Substitutions in a nanobody directed at a Dickeya FeoA family protein

Target, a FeoA family protein from Dickeya: MTLEALAVGTQWRVLGFQKGSADYRKRLLALGVTPGVEFSVSRVAPLGDPIELRLRGASISVRKGEAQILILEKC

Starting nanobody (VHH): QVQLQESGGGLVAAGGSLRLSCAASGNIDDSTLFGWYRQAPGKERELVASILNERFPIYADSVKGRFTISRDNAKNTVYLAMASLKPEDTAVYYCAAKLLEGSLQVVSENMEYDYWGQGTQVTVSS

Folding the sequences together gives this model.
Amino acid sequence: MTLEALAVGTQWRVLGFQKGSADYRKRLLALGVTPGVEFSVSRVAPLGDPIELRLRGASISVRKGEAQILILEKC
Amino acid sequence: QVQLQESGGGLVAAGGSLRLSCAASGNIDDSTLFGWYRQAPGKERELVASILNERFPIYADSVKGRFTISRDNAKNTVYLAMASLKPEDTAVYYCAAKLLEGSLQVVSENMEYDYWGQGTQVTVSS
Repeated sequence: MTLEALAVGTQWRVLGFQKGSADYRKRLLALGVTPGVEFSVSRVAPLGDPIELRLRGASISVRKGEAQILILEKC
Repeated sequence: QVQLQESGGGLVAAGGSLRLSCAASGNIDDSTLFGWYRQAPGKERELVASILNERFPIYADSVKGRFTISRDNAKNTVYLAMASLKPEDTAVYYCAAKLLEGSLQVVSENMEYDYWGQGTQVTVSS
């Protein structure tokens, strides 16, 4: 799967994180990207990085590298 | 490499319950995706349920509310608890596994699984 799947207007549920990325996991958790949360993609910067997500009424930005560790389900 | 062995199939009356087990061995971790599939005679194999870790089951619409998938990480065993069984649930049930590797992973009903068990027959009599 590629980051191109995270297109503007798509909605996702977080299932978990891939191994080997404890710092990225900590960063995502601190931003509220937690297992079970749903988000939509509201903006993708011209080079695909960063990606703006909408979750629980707030907007956050994640880097391409951070997003790559996600395990997702499409809503 | 992953090996999968199903058990628990059999004959059961409509309305009854049955629990299938899938013993898994090999290179398995928290990011291994497990699924149960079924195939009735003359029909294509279809997803019944899948699970990542112990937390996020996905179910086919036809079994929602009746079937429960679960995983015991200590025993490396995946279960399918089937309740309110109907004759149309009659099929060979297969356990499947996929090692999630690489960047960004999306779990869906259309996943391609890499490892398969031999199957166990479930027959629901009317």

Residues are numbered sequentially along each chain, not by an antibody scheme. Nothing here is measured: every structure and every effect on binding is a model's prediction.

The site centres on the target's strand from Leu70 to Glu73, flanked by Met1, Leu3, Leu6, Trp12, Leu15 and Gln18. The binder's CDR3 runs along this strand, pairing backbone to backbone, while CDR2 reaches the target's Leu15, Pro35 and Gly36. Each mutant is compared with its parent, the best design so far.

Mutant 1. Isoleucine goes in place of the binder's Leu104, which packs against the target's Met1, Leu3, Leu6, Leu70 and Leu72 and shares a backbone hydrogen bond with Gln68. The substitution is predicted to reduce affinity. No reliable pose emerges; branching next to the backbone may fit this hydrophobic pocket poorly.

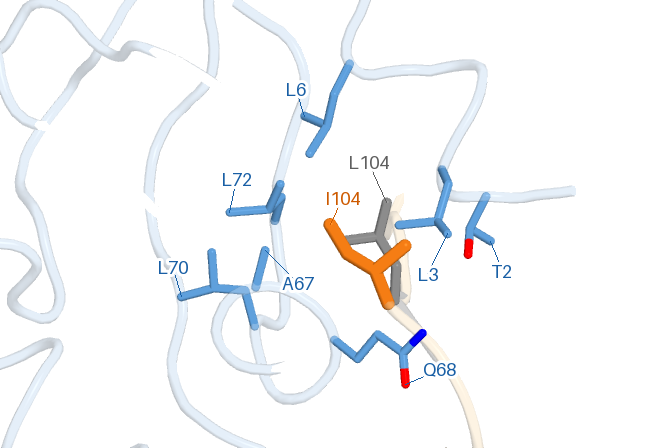
Isoleucine (orange) in place of Leu104 (gray), with target residues including Leu3, Leu6, Leu70 and Leu72 in blue. These views use one predicted model apiece and draw its polar contacts as dashes; the text goes by what most predictions agree on, which may be fewer bonds.

Mutant 2. Leucine goes in place of CDR3's Gln105, which rests on the target's Ile71 and pairs through its backbone with Leu70 and Leu72. Against the parent, this mutant loses heavily on predicted affinity. Its placement is uncertain, but a hydrophobic neighbour evidently does not guarantee that a hydrophobic side chain will suit.

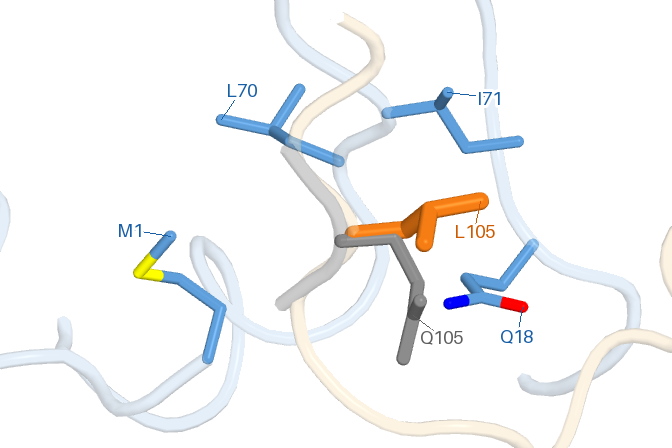
Leucine in place of Gln105, with the target's Gln18, Leu70 and Ile71.

Mutant 3. Leucine goes in place of CDR3's Val107, which touches the target's Leu15 and bonds backbone to backbone with Leu72. Here the substitution lowers predicted binding. The model settles on no dependable pose. Valine's compact shape and preference for strands may help hold the pairing.

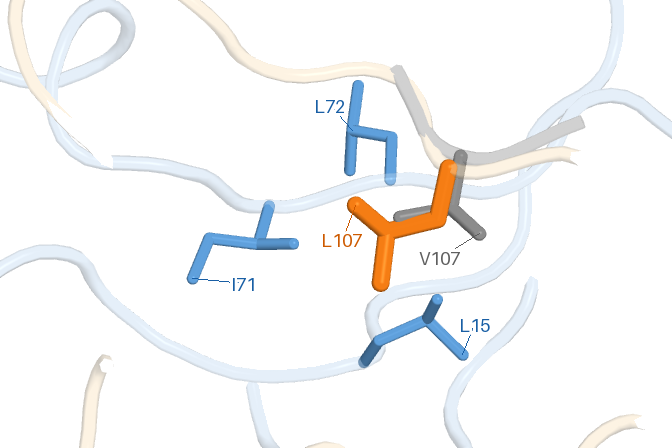
Leucine in place of Val107, with the target's Leu15, Ile71 and Leu72.

Mutant 4. Leucine goes in place of CDR2's Ile58, which lies against the target's Glu73. With this substitution, we see tighter computed binding. Leu58 makes no lasting target contact, while the binder's Gln105 now touches the target's Gln18. The benefit may be indirect, perhaps from withdrawing a nonpolar group from a carboxylate. Leu58 is carried forward.

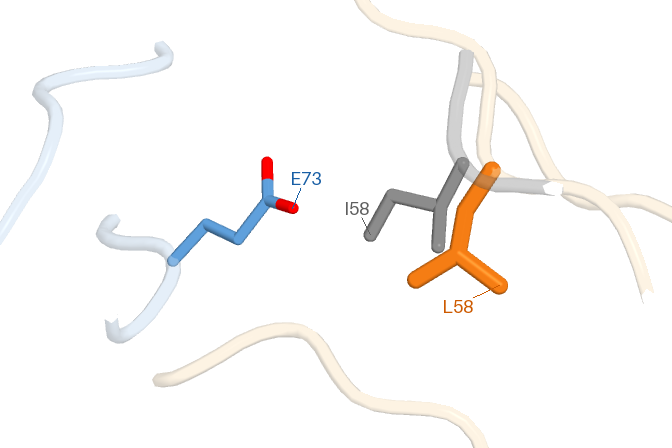
Leucine in place of Ile58, with the target's Glu73.

Mutant 5. Threonine goes in place of CDR2's Leu52, which in the new parent touches the target's Leu15 and Ile71. With it, the binder is expected to track the parent closely. Thr52 keeps both contacts and hydrogen-bonds to the Leu15 backbone, and the binder's Glu54 gains packing on the target's Gly16 and Phe17 and a salt bridge to Arg25. However, the binder's Asp29, Ser103 and Gln105 lose their respective links to the target's Lys19, Met1 and Gln18. Gains and losses seem to cancel, and Leu52 stays.

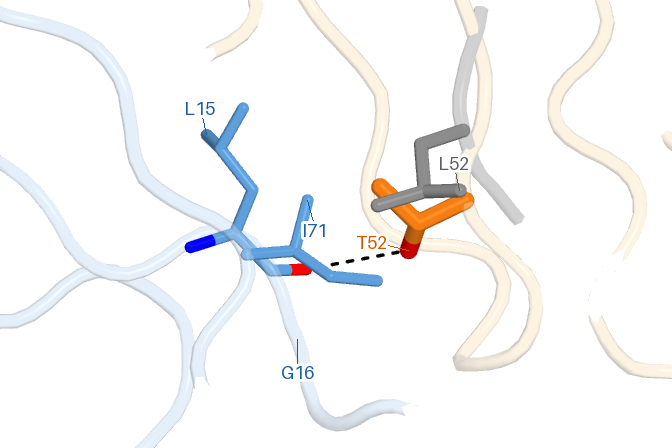
Threonine in place of Leu52, with the target's Leu15, Gly16 and Ile71.

Mutant 6. Isoleucine again goes in place of the binder's Leu104, now alongside Leu58. The leucine sits among the target's Leu3, Leu6, Leu70 and Leu72, its backbone bonded to Gln68. The substitution is predicted to reduce affinity sharply. Again the pose is unresolved, suggesting that the pocket selects for shape as well as hydrophobicity.

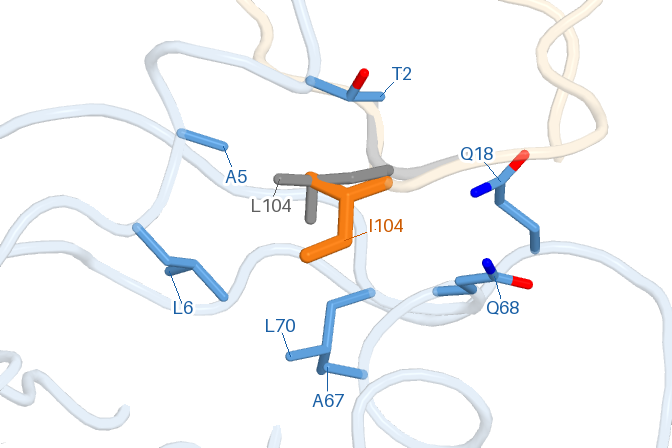
Isoleucine in place of Leu104, with the target's Leu6, Gln68 and Leu70.

Mutant 7. Glycine goes in place of CDR3's Ser103, which hydrogen-bonds to the target's Met1 backbone, touches Gln68 and bonds through its own backbone to Gln18. This mutant beats the parent by a wide margin on predicted affinity. Only the Gln18 bond remains, so added contacts cannot explain the gain. Glycine may allow backbone angles that ease the loop into the site. Gly103 joins Leu58 in the parent.

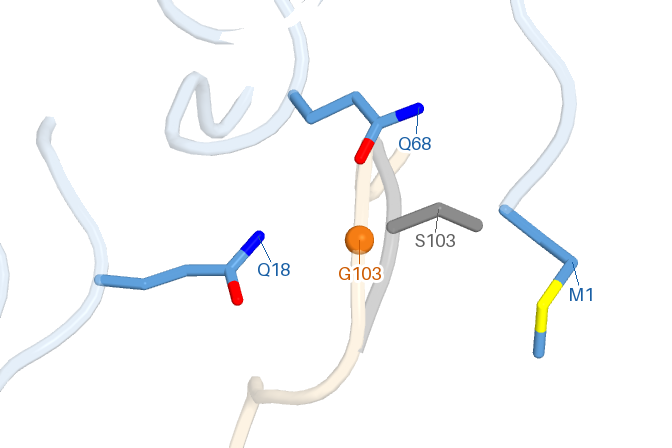
Glycine in place of Ser103, with the target's Met1, Gln18 and Gln68.

Mutant 8. Phenylalanine goes in place of the binder's Gln105, which packs on the target's Ile71 and pairs with Leu70 and Leu72. Here the substitution greatly lowers modelled binding. The backbone pairing survives, but the Ile71 contact disappears. A rigid ring probably cannot lie where the slender, flexible glutamine does.

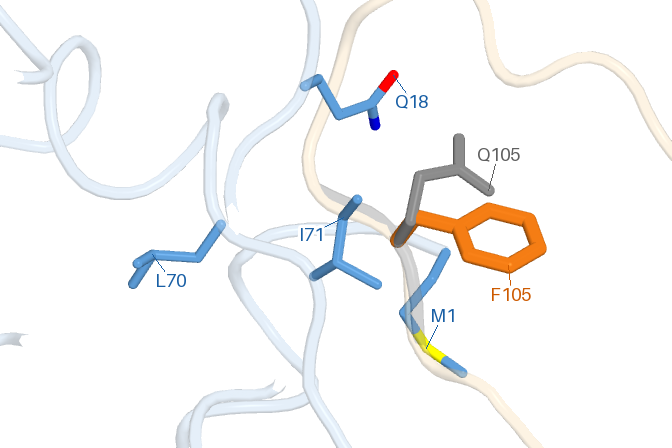
Phenylalanine in place of Gln105, with the target's Gln18, Leu70 and Ile71.

Mutant 9. Threonine goes in place of CDR3's Gly102, whose backbone hydrogen-bonds to the target's Gln18. With this substitution, we see much looser predicted binding. Thr102 only grazes Gln18, and the backbone of the binder's Glu101 takes over the bond. Adding a side chain probably reshapes the loop.

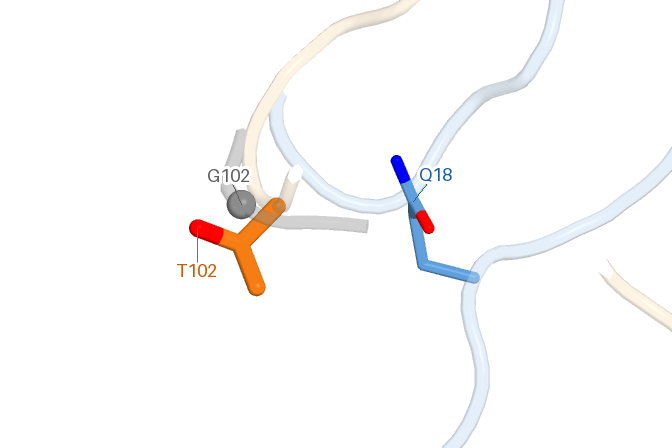
Threonine in place of Gly102, with the target's Gln18.

Mutant 10. Tyrosine goes in place of the binder's Gln105, beside the target's Ile71 and paired with Leu70 and Leu72. With it, the binder is expected to fall far short of the parent. No trustworthy pose is found. Leucine, phenylalanine and tyrosine are all broader and less polar than glutamine, and either property could be responsible.

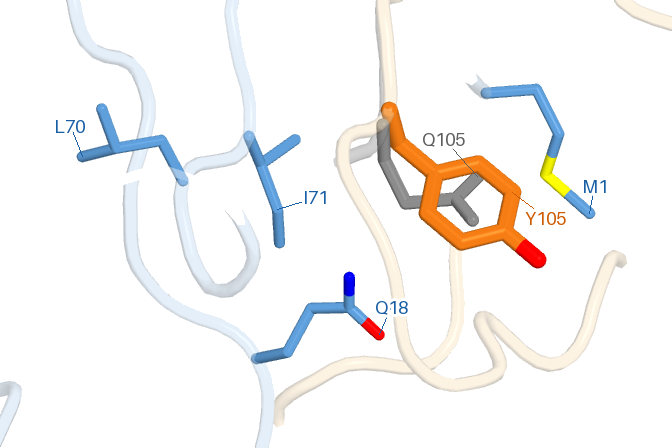
Tyrosine in place of Gln105, with the target's Gln18, Leu70 and Ile71.

Mutant 11. Aspartate goes in place of the binder's Val107, which contacts the target's Leu15 and the Leu72 backbone. The substitution is predicted to reduce affinity severely. The binding geometry is uncertain, but aspartate favors strands poorly and would put a charge against leucine. Together with Mutant 3, this points to a need for a small, strand-forming hydrophobe.

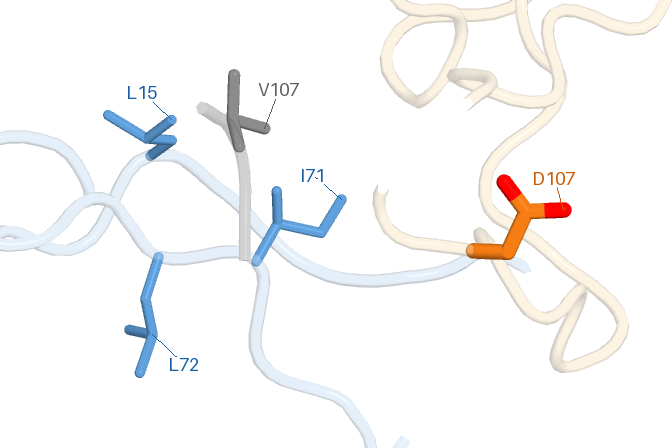
Aspartate in place of Val107, overlaid on the parent's pose, with the target's Leu15, Ile71 and Leu72.

Mutant 12. Methionine goes in place of CDR2's Phe56, which covers the target's Leu15, Pro35 and Gly36. Against the parent, this mutant loses on computed affinity. Met56 keeps Leu15 and reaches Arg13 but leaves Pro35 and Gly36. A flat ring likely suits that proline and glycine surface better than a flexible chain.

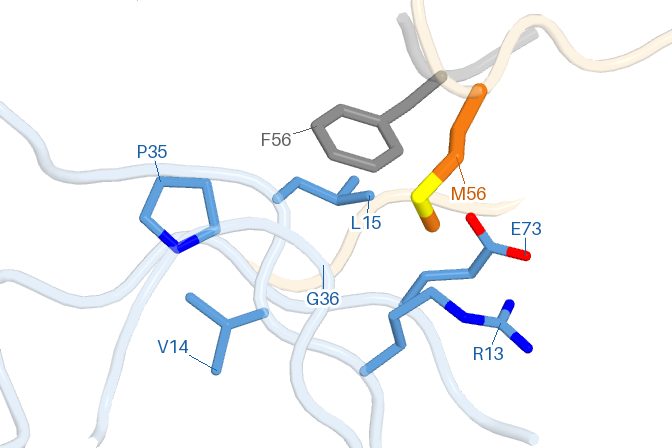
Methionine in place of Phe56, with the target's Arg13, Leu15, Pro35 and Gly36.

Mutant 13. Leucine goes in place of CDR3's Val106, which leans on the target's Trp12. Here the substitution lowers predicted binding steeply. Leu106 retains Trp12 and adds Thr2 and Leu72, and the binder's Leu104 also meets Thr2. The extra contacts do not pay, perhaps because the longer side chain crowds the paired strands.

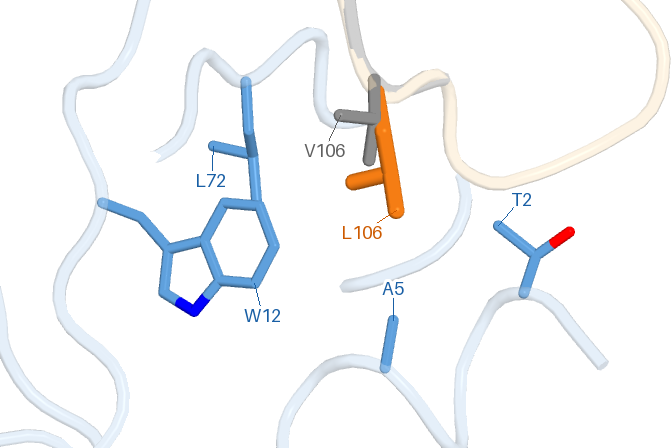
Leucine in place of Val106, with the target's Thr2, Trp12 and Leu72.

Mutant 14. Tyrosine goes in place of the binder's Gly102, which bonds through its backbone to the target's Gln18. With this substitution, we see looser modelled binding. Tyr102 packs against the target's Gln18 and Ile69, but the hydrogen bond again passes to the binder's Glu101. The packing may offset some of the cost of losing glycine, since the predicted drop is smaller than with threonine.

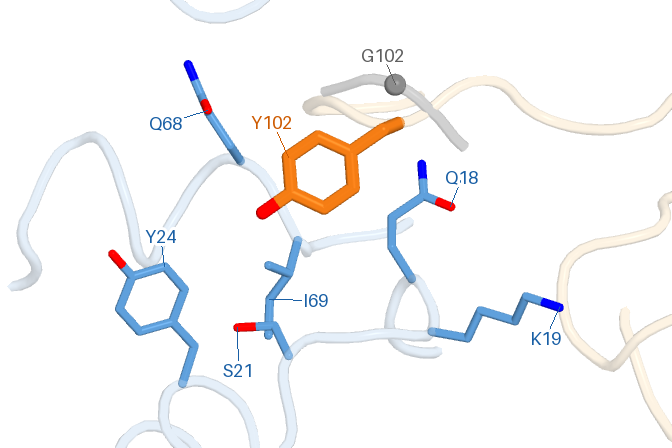
Tyrosine in place of Gly102, with the target's Gln18, Tyr24 and Ile69.

Mutant 15. Leucine goes in place of the binder's Phe56, which spans the target's Leu15, Pro35 and Gly36. With it, the binder is expected to underperform the parent considerably. Leu56 still touches Leu15 and Gly36 but, like methionine, misses Pro35. This supports a role for the ring's breadth.

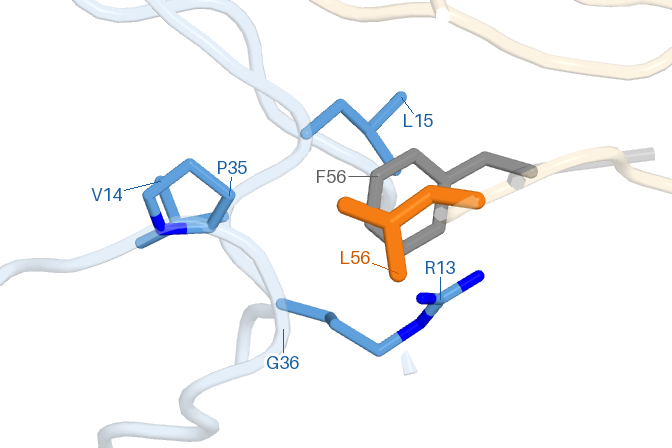
Leucine in place of Phe56, with the target's Leu15, Pro35 and Gly36.

Mutant 16. Proline goes in place of CDR1's Ser31, which only brushes the target's Phe17, Lys19 and Ile71. The substitution is predicted to reduce affinity. Pro31 packs against Ile71, so the contacts give no clear explanation; its ring may constrain CDR1 unfavorably.

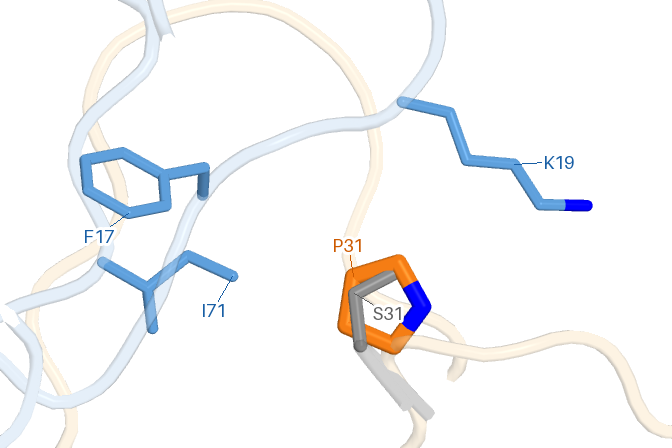
Proline in place of Ser31, with the target's Phe17, Lys19 and Ile71.

The best design overall is Mutant 7, with leucine in place of Ile58 and glycine in place of Ser103. It is predicted to bind far better than the start, with moderate confidence in the modelled interface.

Final sequence: QVQLQESGGGLVAAGGSLRLSCAASGNIDDSTLFGWYRQAPGKERELVASILNERFPLYADSVKGRFTISRDNAKNTVYLAMASLKPEDTAVYYCAAKLLEGGLQVVSENMEYDYWGQGTQVTVSS

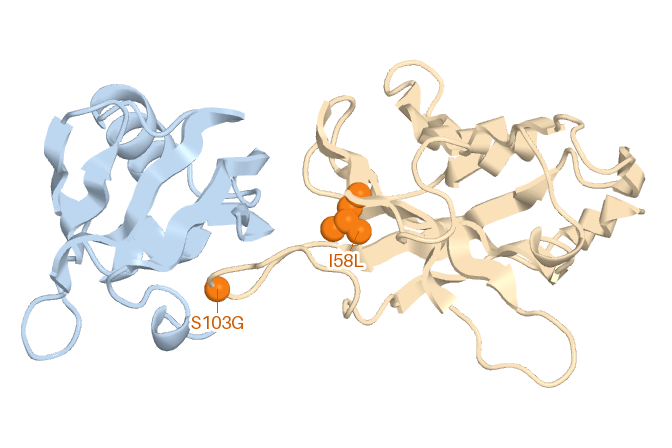
The final complex, with the target pale blue, the binder pale orange and side chains that differ from the start as orange spheres.

For this target, the predictions favor a CDR3 whose backbone pairs with the target's Gln68, Leu70 and Leu72. On the binder, they favor leucine at 104 in the leucine-lined pocket, glutamine at 105 across the target's Ile71, and compact valines at 106 and 107 against the target's Trp12 and Leu15. Glycines at 102 and 103 are preferred where the loop backbone meets the target's Gln18. In CDR2, they favor phenylalanine at 56 over the target's Pro35 and Gly36, and leucine over isoleucine at 58, while 52 accepts leucine or threonine.

The predictions argue against isoleucine at 104, broad hydrophobic or aromatic groups at 105, longer side chains at 106 or 107, and aspartate at 107. They also disfavor replacing Gly102, removing the ring at 56 or putting proline at 31. Shape and backbone fit appear to matter more here than added contacts.